Q: The target is primosomal protein N from Bacteroidota, possibly a single domain of it, and the binder is an antibody Fv.

Target: MKKFVDVIVPLPIANQYTYSLPQEMEEMVQIGCRVVVPFGKKKFYTAIVTNVHYAAPEGYETKDIAEVLDSSPVLLPKQYEFWQWLAEYYLCTLGDVYKAAIPSGMKLESETLVV

Starting design: VH: QVQLTESGPGLVAPSQSLSITCTVSGFSLTIYAVHWVRQPPGKGLEWLVVIYSNGDASYNSALKSRLSISKDNSKSQVFLKMNSLQTDDTAMYYCARFLQMGYWGQGTTLTVSS VL: DIELTQSPATLSVTPGDSVSLSCRASQSVDYNFHWYQQKSHESPRLLIKYEALLASGIPSRFSGSGSGTDFTLSINSVETEDFGMYFCQQKHGNIYTFGGGTKLEIK

Predicted structure:
């Protein structure tokens, strides 16, 4: 049964995104860990896993996550609840909160893969 | 320190079976998948099989009927078996962990000859 | 399965030259495409991951480009330690394939 992850990307967008979890990574990924994901054309972002589940999203084919960066969570459940509260309070996205809350040295924004 | 080490019989007669072992250290087989890749003398790399953390496997389509893979997580060992060996199965056999840093063993040579 | 065709089979160059190695896929490949280097009597070494990301410890003179069916490994100003074999690799489904390799040799 195929596993999926929901992630927060460090972009000013309201939605969380769903990616396929490669079978090679099934035991490596935990909620709160950083992962590298493809987003849009030729860009990779460091995202944070908020959920692991088996529900394939309707309406599109998911891409696999590319890498797992952490062996233990960098975002704990109480911190995630606080981030959700911050996003509501300041009328911004979870991506905005993530970008502000995590030091730049801990997130990789690989914005350019030039063809 | 991540390390993979292959061990095998070296020389095997045609029609016999290969059994080779990959012993790993520095990581857990309950977390990481391990691959087998072979390289005939003077030729390129051919992927054979992967065994996943949960014990499931995915095989090279052309070789699937002759290959089997298993592991012992507690001994940190992965076992490759190939049946009905022929001379064109002569190659260097590598085990590897592809994820993250791309770690490879040093390889073990198999010669299939009468 | 997806076949990977590398060209040229052999490329003879002088140190200091800049070179490009080609890998073509039989059908479109997602971003799960990588380059490996193999020096004589050594195991392969990951060079470029996910089309264009340098693996840890790989010099910046190496770069990857391309997408879909056409991929290129570039080496800017080849050094003597760069001679050897180069292989492309892809994953599609749970099946992995390698290209046939390009030998980079001294002229």
């Amino acid at each position: 049964m195929k596993k999926f992850v929901d992630v927060i990307v460090p972009l000013p967008i309201a939605n969380q995104y769903t990616y396929s979890l490669p079978q090679e990574m099934e035991e490596m990924v935990q909620i709160g860990c950083r992962v590298v994901v493809p987003f849009g054309k030729k860009k990779f972002y460091t995202a944070i896993v908020t959920n692991v589940h088996y529900a394939a999203p309707e309406g599109y084919e998911t891409k696999d996550i590319a890498e797992v960066l952490d062996s233990s969570p960098v975002l704990l459940p109480k911190q995630y609840e606080f981030w959700q509260w911050l996003a509501e309070y300041y009328l911004c996205t979870l991506g905005d909160v993530y970008k502000a809350a995590i030091p730049s040295g801990m997130k990789l924004e690989s914005e350019t893969l030039v063809v | 320190q991540v390390q993979l080490t292959e061990s095998g019989p070296g020389l095997v007669a045609p029609s016999q079976s290969l059994s080779i072992t990959c012993t790993v250290s520095g990581f857990s087989l309950t977390i990481y998948a391990v691959h087998w890749v072979r390289q005939p003398p003077g030729k390129g790399l051919e992927w054979l099989v992967v065994i996943y953390s949960n014990g499931d496997a995915s095989y090279n389509s052309a070789l699937k009927s002759r290959l089997s893979i298993s592991k012992d997580n507690s001994k940190s060992q992965v076992f490759l078996k190939m049946n009905s060996l022929q001379t064109d199965d002569t190659a260097m056999y590598y085990c590897a962990r592809f994820l993250q840093m791309g770690y490879w063993g040093q390889g073990t040579t198999l010669t299939v000859s009468s | 399965d997806i076949e990977l065709t590398q060209s040229p089979a052999t490329l003879s160059v002088t140190p200091g030259d800049s070179v490009s190695l080609s890998c073509r896929a039989s059908q479109s490949v997602d971003y799960n495409f990588h380059w490996y280097q193999q020096k004589s009597h050594e195991s392969p070494r990951l060079l470029i991951k996910y089309e264009a990301l340098l693996a840890s410890g790989i010099p910046s003179r190496f770069s990857g480009s391309g997408s879909g069916t056409d991929f290129t490994l570039s080496i800017n100003s080849v050094e003597t330690e760069d001679f050897g074999m180069y292989f492309c690799q892809q994953k599609h489904g749970n099946i992995y394939t390698f290209g046939g390799g390009t030998k980079l040799e001294i002229k």

How does this design sit on the target?

A: Every structure and outcome here is computed, and none has experimental confirmation. Numbering is sequential along each chain. HC and LC mark the binder's heavy and light chains, and unprefixed residues are the target's.

The heavy chain covers a helix: HC I31, Y32, L99 and Q100 surround the target's M28, and HC Y52 lies against Q23 and E24. E24 takes hydrogen bonds from HC H35 and LC Y96 and pairs with LC K91. On the neighbouring strands, LC Y31 and LC Y50 rest on F44, while LC K49 forms a salt bridge with E67.

Q: With Y to V at HC 32, Y to N at HC 52 and Y to Q at LC 50, does the binder attach better?

A: No, it is predicted to attach far less well, with no reliable pose. The tyrosines cover M28, Q23 and E24, and F44 and A66, respectively. Shrinking all three probably removes too much packing.

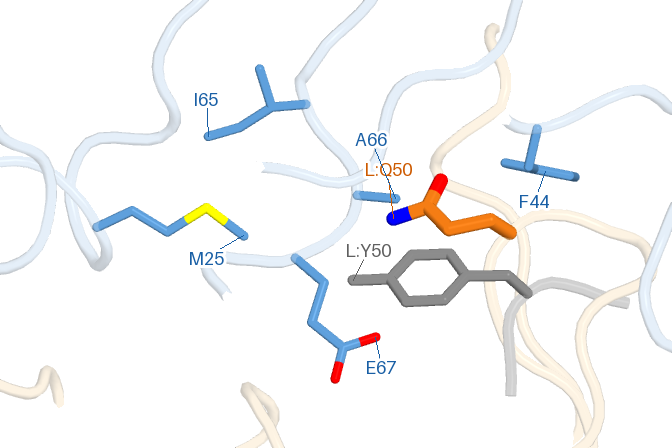
LC Y to Q at position 50 near F44 and A66, with the old side chain gray, the new one orange and target residues blue. In every panel, a dashed line is a polar contact in that particular model; only those that persist from model to model count as bonds in the text.

Q: Would K to Q at LC 49 with L to E at LC 53 be preferred over the reference?

A: No, the reference is expected to bind far better, and the candidate has no dependable placement. Losing the salt bridge to E67 may hurt, as may putting an acid where leucine meets the hydrophobic F44 and L113.

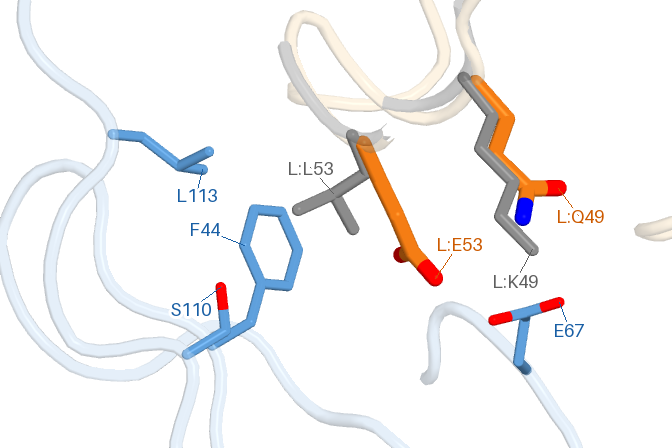
LC K to Q at 49 and L to E at 53, overlaid on the earlier pose near F44, E67 and L113.

Q: Do D to L at LC 30 and E to R at LC 51 disrupt association?

A: Yes, predicted association is severely disrupted, and no clear pose emerges. LC D30 has no steady contact and LC E51 only grazes K42, so the contacts don't explain it. Removing acids near K42 and K63 might spoil a favorable charge balance.

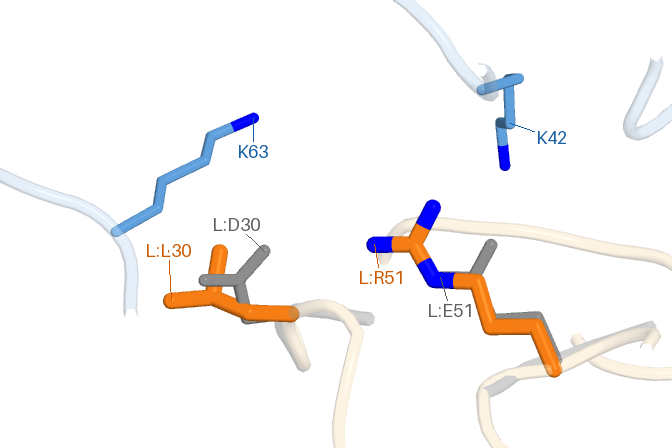
LC D to L at 30 and E to R at 51, overlaid on the earlier pose near K42 and K63.

Q: How do N to A at HC 54 and Y to G at LC 50 change binding?

A: They sharply erode predicted binding and leave the pose uncertain. HC N54 only brushes Q23, whereas LC Y50 covers F44 and A66 and hydrogen-bonds to the A66 backbone. Glycine, with no side chain, is the likelier cause.

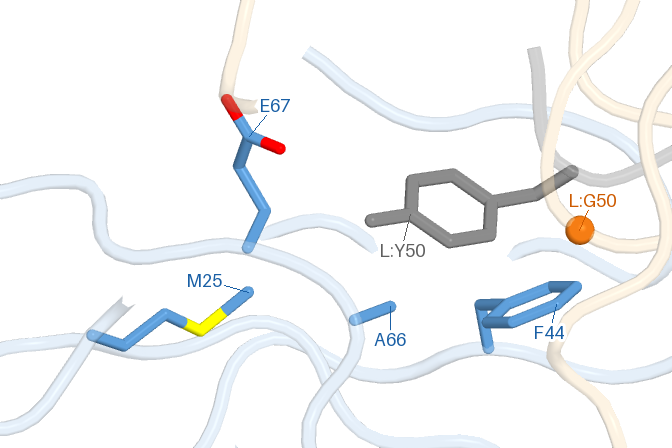
LC Y to G at position 50, near F44 and A66.

Q: Does a candidate with Y to E at both LC 31 and LC 50, plus Y to V at LC 96, bind less or more avidly?

A: Far less avidly in the prediction, with no settled pose. Two rings on F44 give way to acids near D64 and E67, where repulsion is plausible, and valine cannot hydrogen-bond to E24.

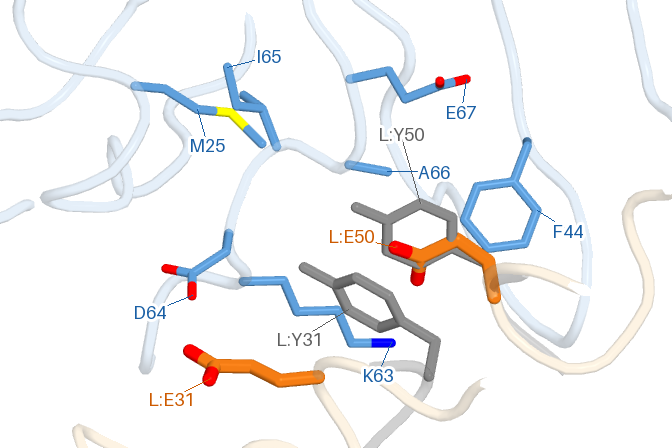
LC Y to E at 31 and 50, overlaid on the earlier pose near F44, D64 and E67.

Q: After T to M at HC 30 and S to G at HC 53, is attachment better?

A: Yes, it is predicted to be better, and this candidate becomes the reference. Both positions only skim E27, before and after. Elsewhere LC Y31 gains contact with A66, while E24 loses its packing with HC L99 and its salt bridge with LC K91. These shifts offer no clear reason for the gain.

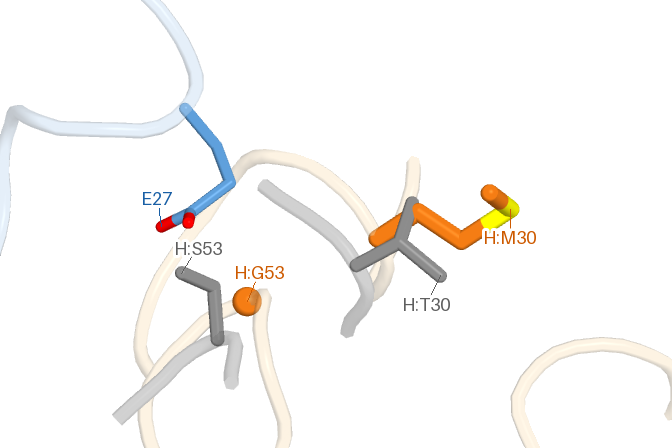
HC T to M at 30 and S to G at 53, near E27.

Q: Would Y to F at HC 32 with Y to Q at LC 50 be preferred?

A: No, the reference is predicted to bind far better, and the candidate cannot be placed reliably. Phenylalanine keeps a ring for M28, so suspicion falls on the polar glutamine facing F44 and A66.

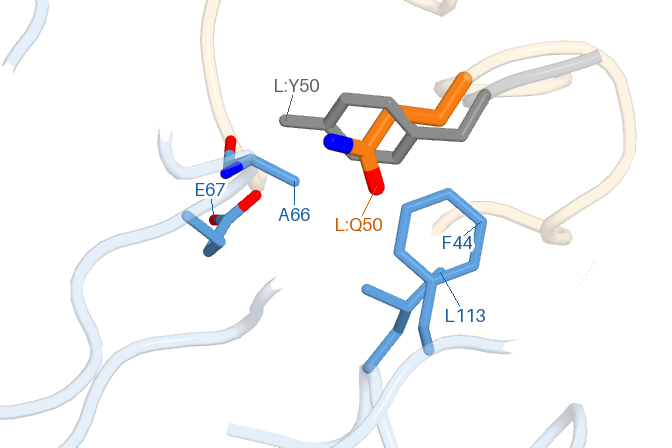
LC Y to Q at position 50, overlaid on the earlier pose near F44 and A66.

Q: Do M to T at HC 30, G to S at HC 53 and L to R at LC 54 disrupt association?

A: Yes, modelled association weakens. The restored residues still just graze E27, and LC 54 has no steady contact either way. HC A33 loses its packing against E24. The LC K91 salt bridge returns, which suggests that this pairing is not decisive.

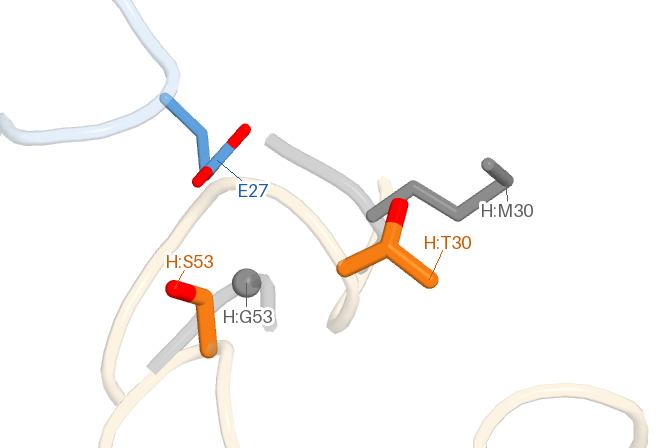
HC M to T at 30 and G to S at 53, near E27.

Q: What do L to K at HC 99 and Y to V at LC 50 do to binding?

A: They boost predicted binding, and both enter the reference. Lysine keeps leucine's contacts with M25 and M28, trades V68 for E24 and adds a salt bridge to E67. Its long stem and charged tip seem suited to a hydrophobic patch edged with acids. Valine loses the backbone hydrogen bond but still touches F44 and A66, suggesting that nonpolar packing is what LC 50 needs.

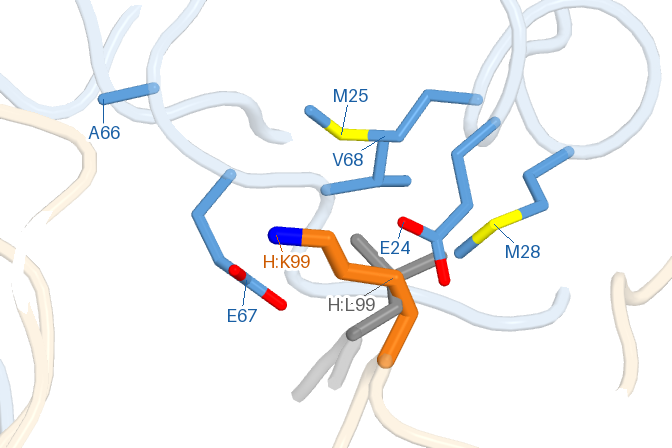
HC L to K at position 99, near E24, M25, M28 and E67.

Q: With S to D at HC 58, Q to R at HC 100 and L to M at LC 53, is binding less or more avid?

A: More avid, as modelled, and all three changes carry forward. Arginine lies along V68, L69, D70 and S71, giving up glutamine's M28 contact and several hydrogen bonds but keeping the backbone bond to E67. Its length and charge may suit this acidic stretch. HC 58 now brushes Q23, LC 53 shifts from V114 to V36, and HC K99 loses its salt bridge. No single change can take the credit.

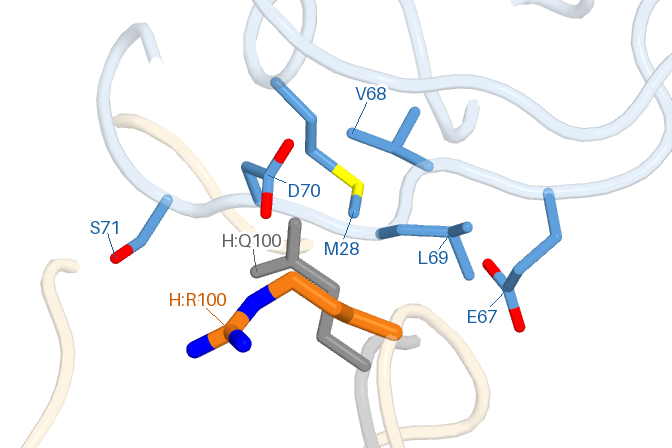
HC Q to R at position 100, near E67 through S71.

Q: Does the binder attach better after K to T at HC 99 and M to L at LC 53?

A: No, predicted attachment is about as before, so the reference stays. Threonine touches E24, M25 and M28 just as lysine does, while LC 53 loses V36. Neither the positive charge nor that contact appears essential.

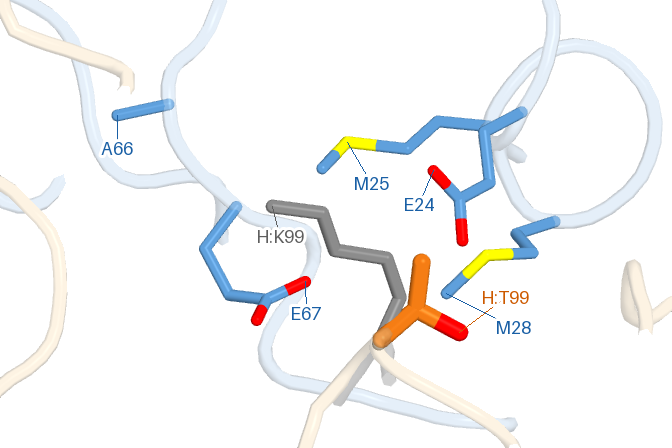
HC K to T at position 99, near E24, M25 and M28.

Q: Would Y to R at HC 52 with Y to W at LC 96 be preferred?

A: No, the reference is expected to bind far better, and no trustworthy pose remains. Both tyrosines meet E24, one by packing and one by a hydrogen bond. Arginine's opposite charge may not make up for a poor fit, and tryptophan is bulkier and lacks the hydroxyl.

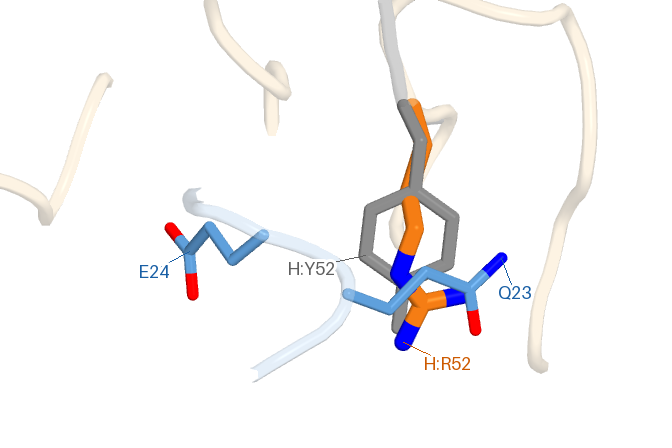
HC Y to R at position 52, overlaid on the earlier pose near Q23 and E24.

Q: Does Y to R at HC 52 with Y to D at LC 31 disrupt association?

A: Yes, severely in the prediction, leaving the pose unresolved. Besides the ring on Q23 and E24, this removes the one on P38, F44 and A66, a nonpolar surface that a short, charged aspartate probably covers poorly.

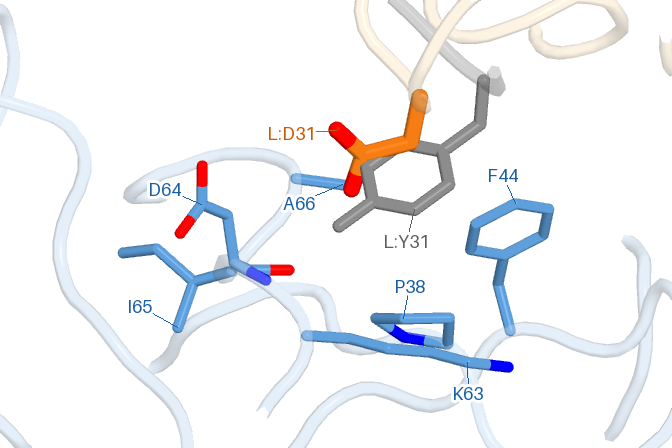
LC Y to D at position 31, overlaid on the earlier pose near P38, F44 and D64.

Q: How is binding affected by Y to H at HC 32, G to S at HC 53 and Y to R at LC 31?

A: Predicted binding erodes greatly, with no firm placement. The heavy chain changes alter a contact with M28 and a marginal one with E27. Arginine may be the larger problem, since it replaces a ring that both packs broadly and hydrogen-bonds to the D64 backbone.

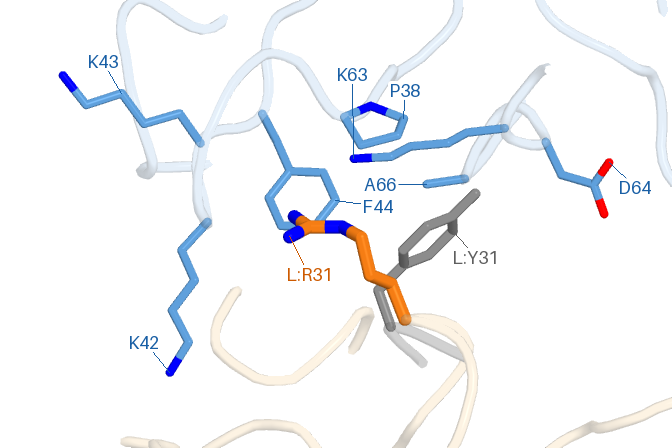
LC Y to R at position 31, overlaid on the earlier pose near P38, F44 and D64.

Q: With R to G at HC 100, Y to F at LC 31 and V to Y at LC 50, does it bind less or more avidly?

A: Less avidly, as computed. Glycine loses arginine's contacts from E67 to S71. Phenylalanine keeps the packing on P38, F44 and A66 but drops the hydrogen bond to D64. LC Y50 regains its bond to the A66 backbone, apparently too little to compensate.

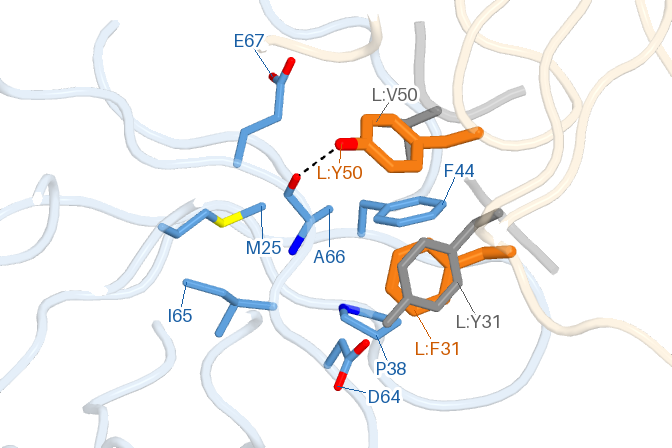
LC Y to F at 31 and V to Y at 50, near F44, D64 and A66.

Q: Is attachment better with D to Y at HC 58 and Y to R at LC 31?

A: No, it is predicted to be far worse, without a credible pose. HC D58 hardly reaches Q23, so losing the LC Y31 ring is again the likelier cause, though that change never appears alone.

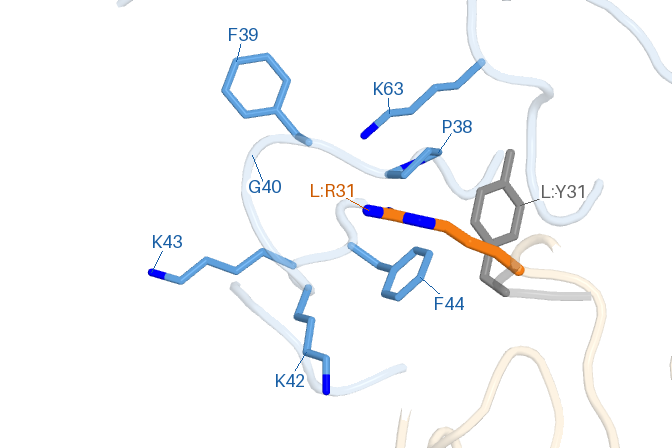
LC Y to R at position 31, overlaid on the earlier pose near P38, K42 and F44.

Q: Would K to P at HC 99 with R to Y at HC 100 be preferred?

A: No, the reference is modelled as binding far better, and the candidate's placement is uncertain. These neighbours span the helix and the stretch from E67 to S71. Proline may distort their loop, and a rigid tyrosine may not follow arginine's path.

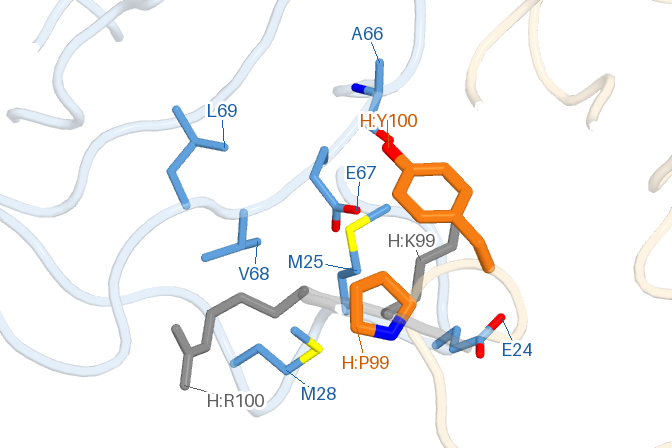
HC K to P at 99 and R to Y at 100, overlaid on the earlier pose near M28, E67 and V68.

Q: Do Y to H at HC 32 and F to M at HC 98 disrupt association?

A: Yes, predicted association weakens. Histidine still rests on M28, and methionine grazes E24 as phenylalanine does, so the contacts leave the loss unexplained.

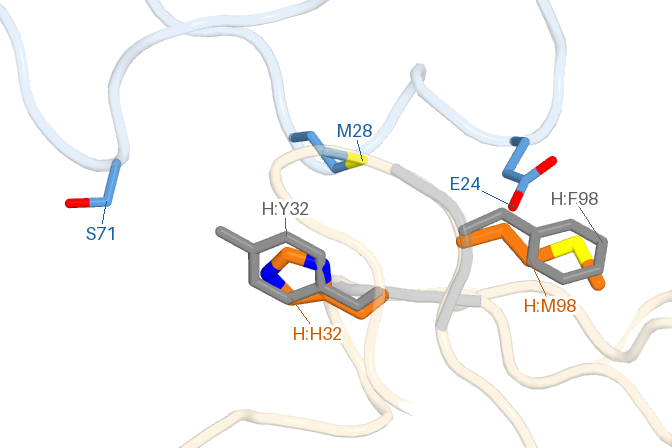
HC Y to H at 32 and F to M at 98, near E24 and M28.

Q: Which design comes out best overall?

A: The one carrying HC M30, G53, D58, K99 and R100 with LC V50 and M53. It has a confidently modelled interface and is predicted to bind far better than the start.

Final design: VH: QVQLTESGPGLVAPSQSLSITCTVSGFSLMIYAVHWVRQPPGKGLEWLVVIYGNGDADYNSALKSRLSISKDNSKSQVFLKMNSLQTDDTAMYYCARFKRMGYWGQGTTLTVSS VL: DIELTQSPATLSVTPGDSVSLSCRASQSVDYNFHWYQQKSHESPRLLIKVEAMLASGIPSRFSGSGSGTDFTLSINSVETEDFGMYFCQQKHGNIYTFGGGTKLEIK

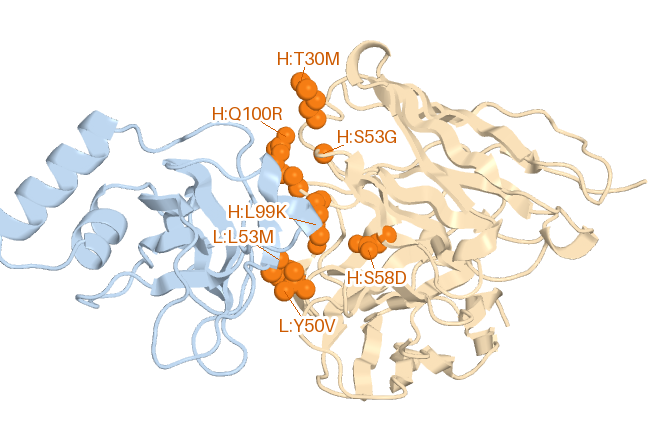
The final complex, with the target pale blue, the binder pale orange and side chains that differ from the start as orange spheres.

Q: What does this target want from a binder?

A: Since the changes come in groups, each preference is an inference. On the helix, the predictions favor tyrosines at HC 32 against M28 and at HC 52 against Q23 and E24, with HC H35 and LC Y96 hydrogen-bonding to E24. HC 99 suits a side chain that packs against M25 and M28, whether lysine or threonine. Over F44 they favor an aromatic ring at LC 31, preferably tyrosine, and nonpolar packing at LC 50, where valine suffices. The acidic stretch around E67 and D70 suits LC K49 and HC R100. At the rim, HC M30 and HC G53 are favored as a pair despite little contact.

The predictions disfavor charge at LC 31, glutamine, glutamate or glycine at LC 50, and arginine at HC 52. More tentatively, they argue against proline at HC 99, glycine at HC 100 and removing the acids at LC 30 and LC 51.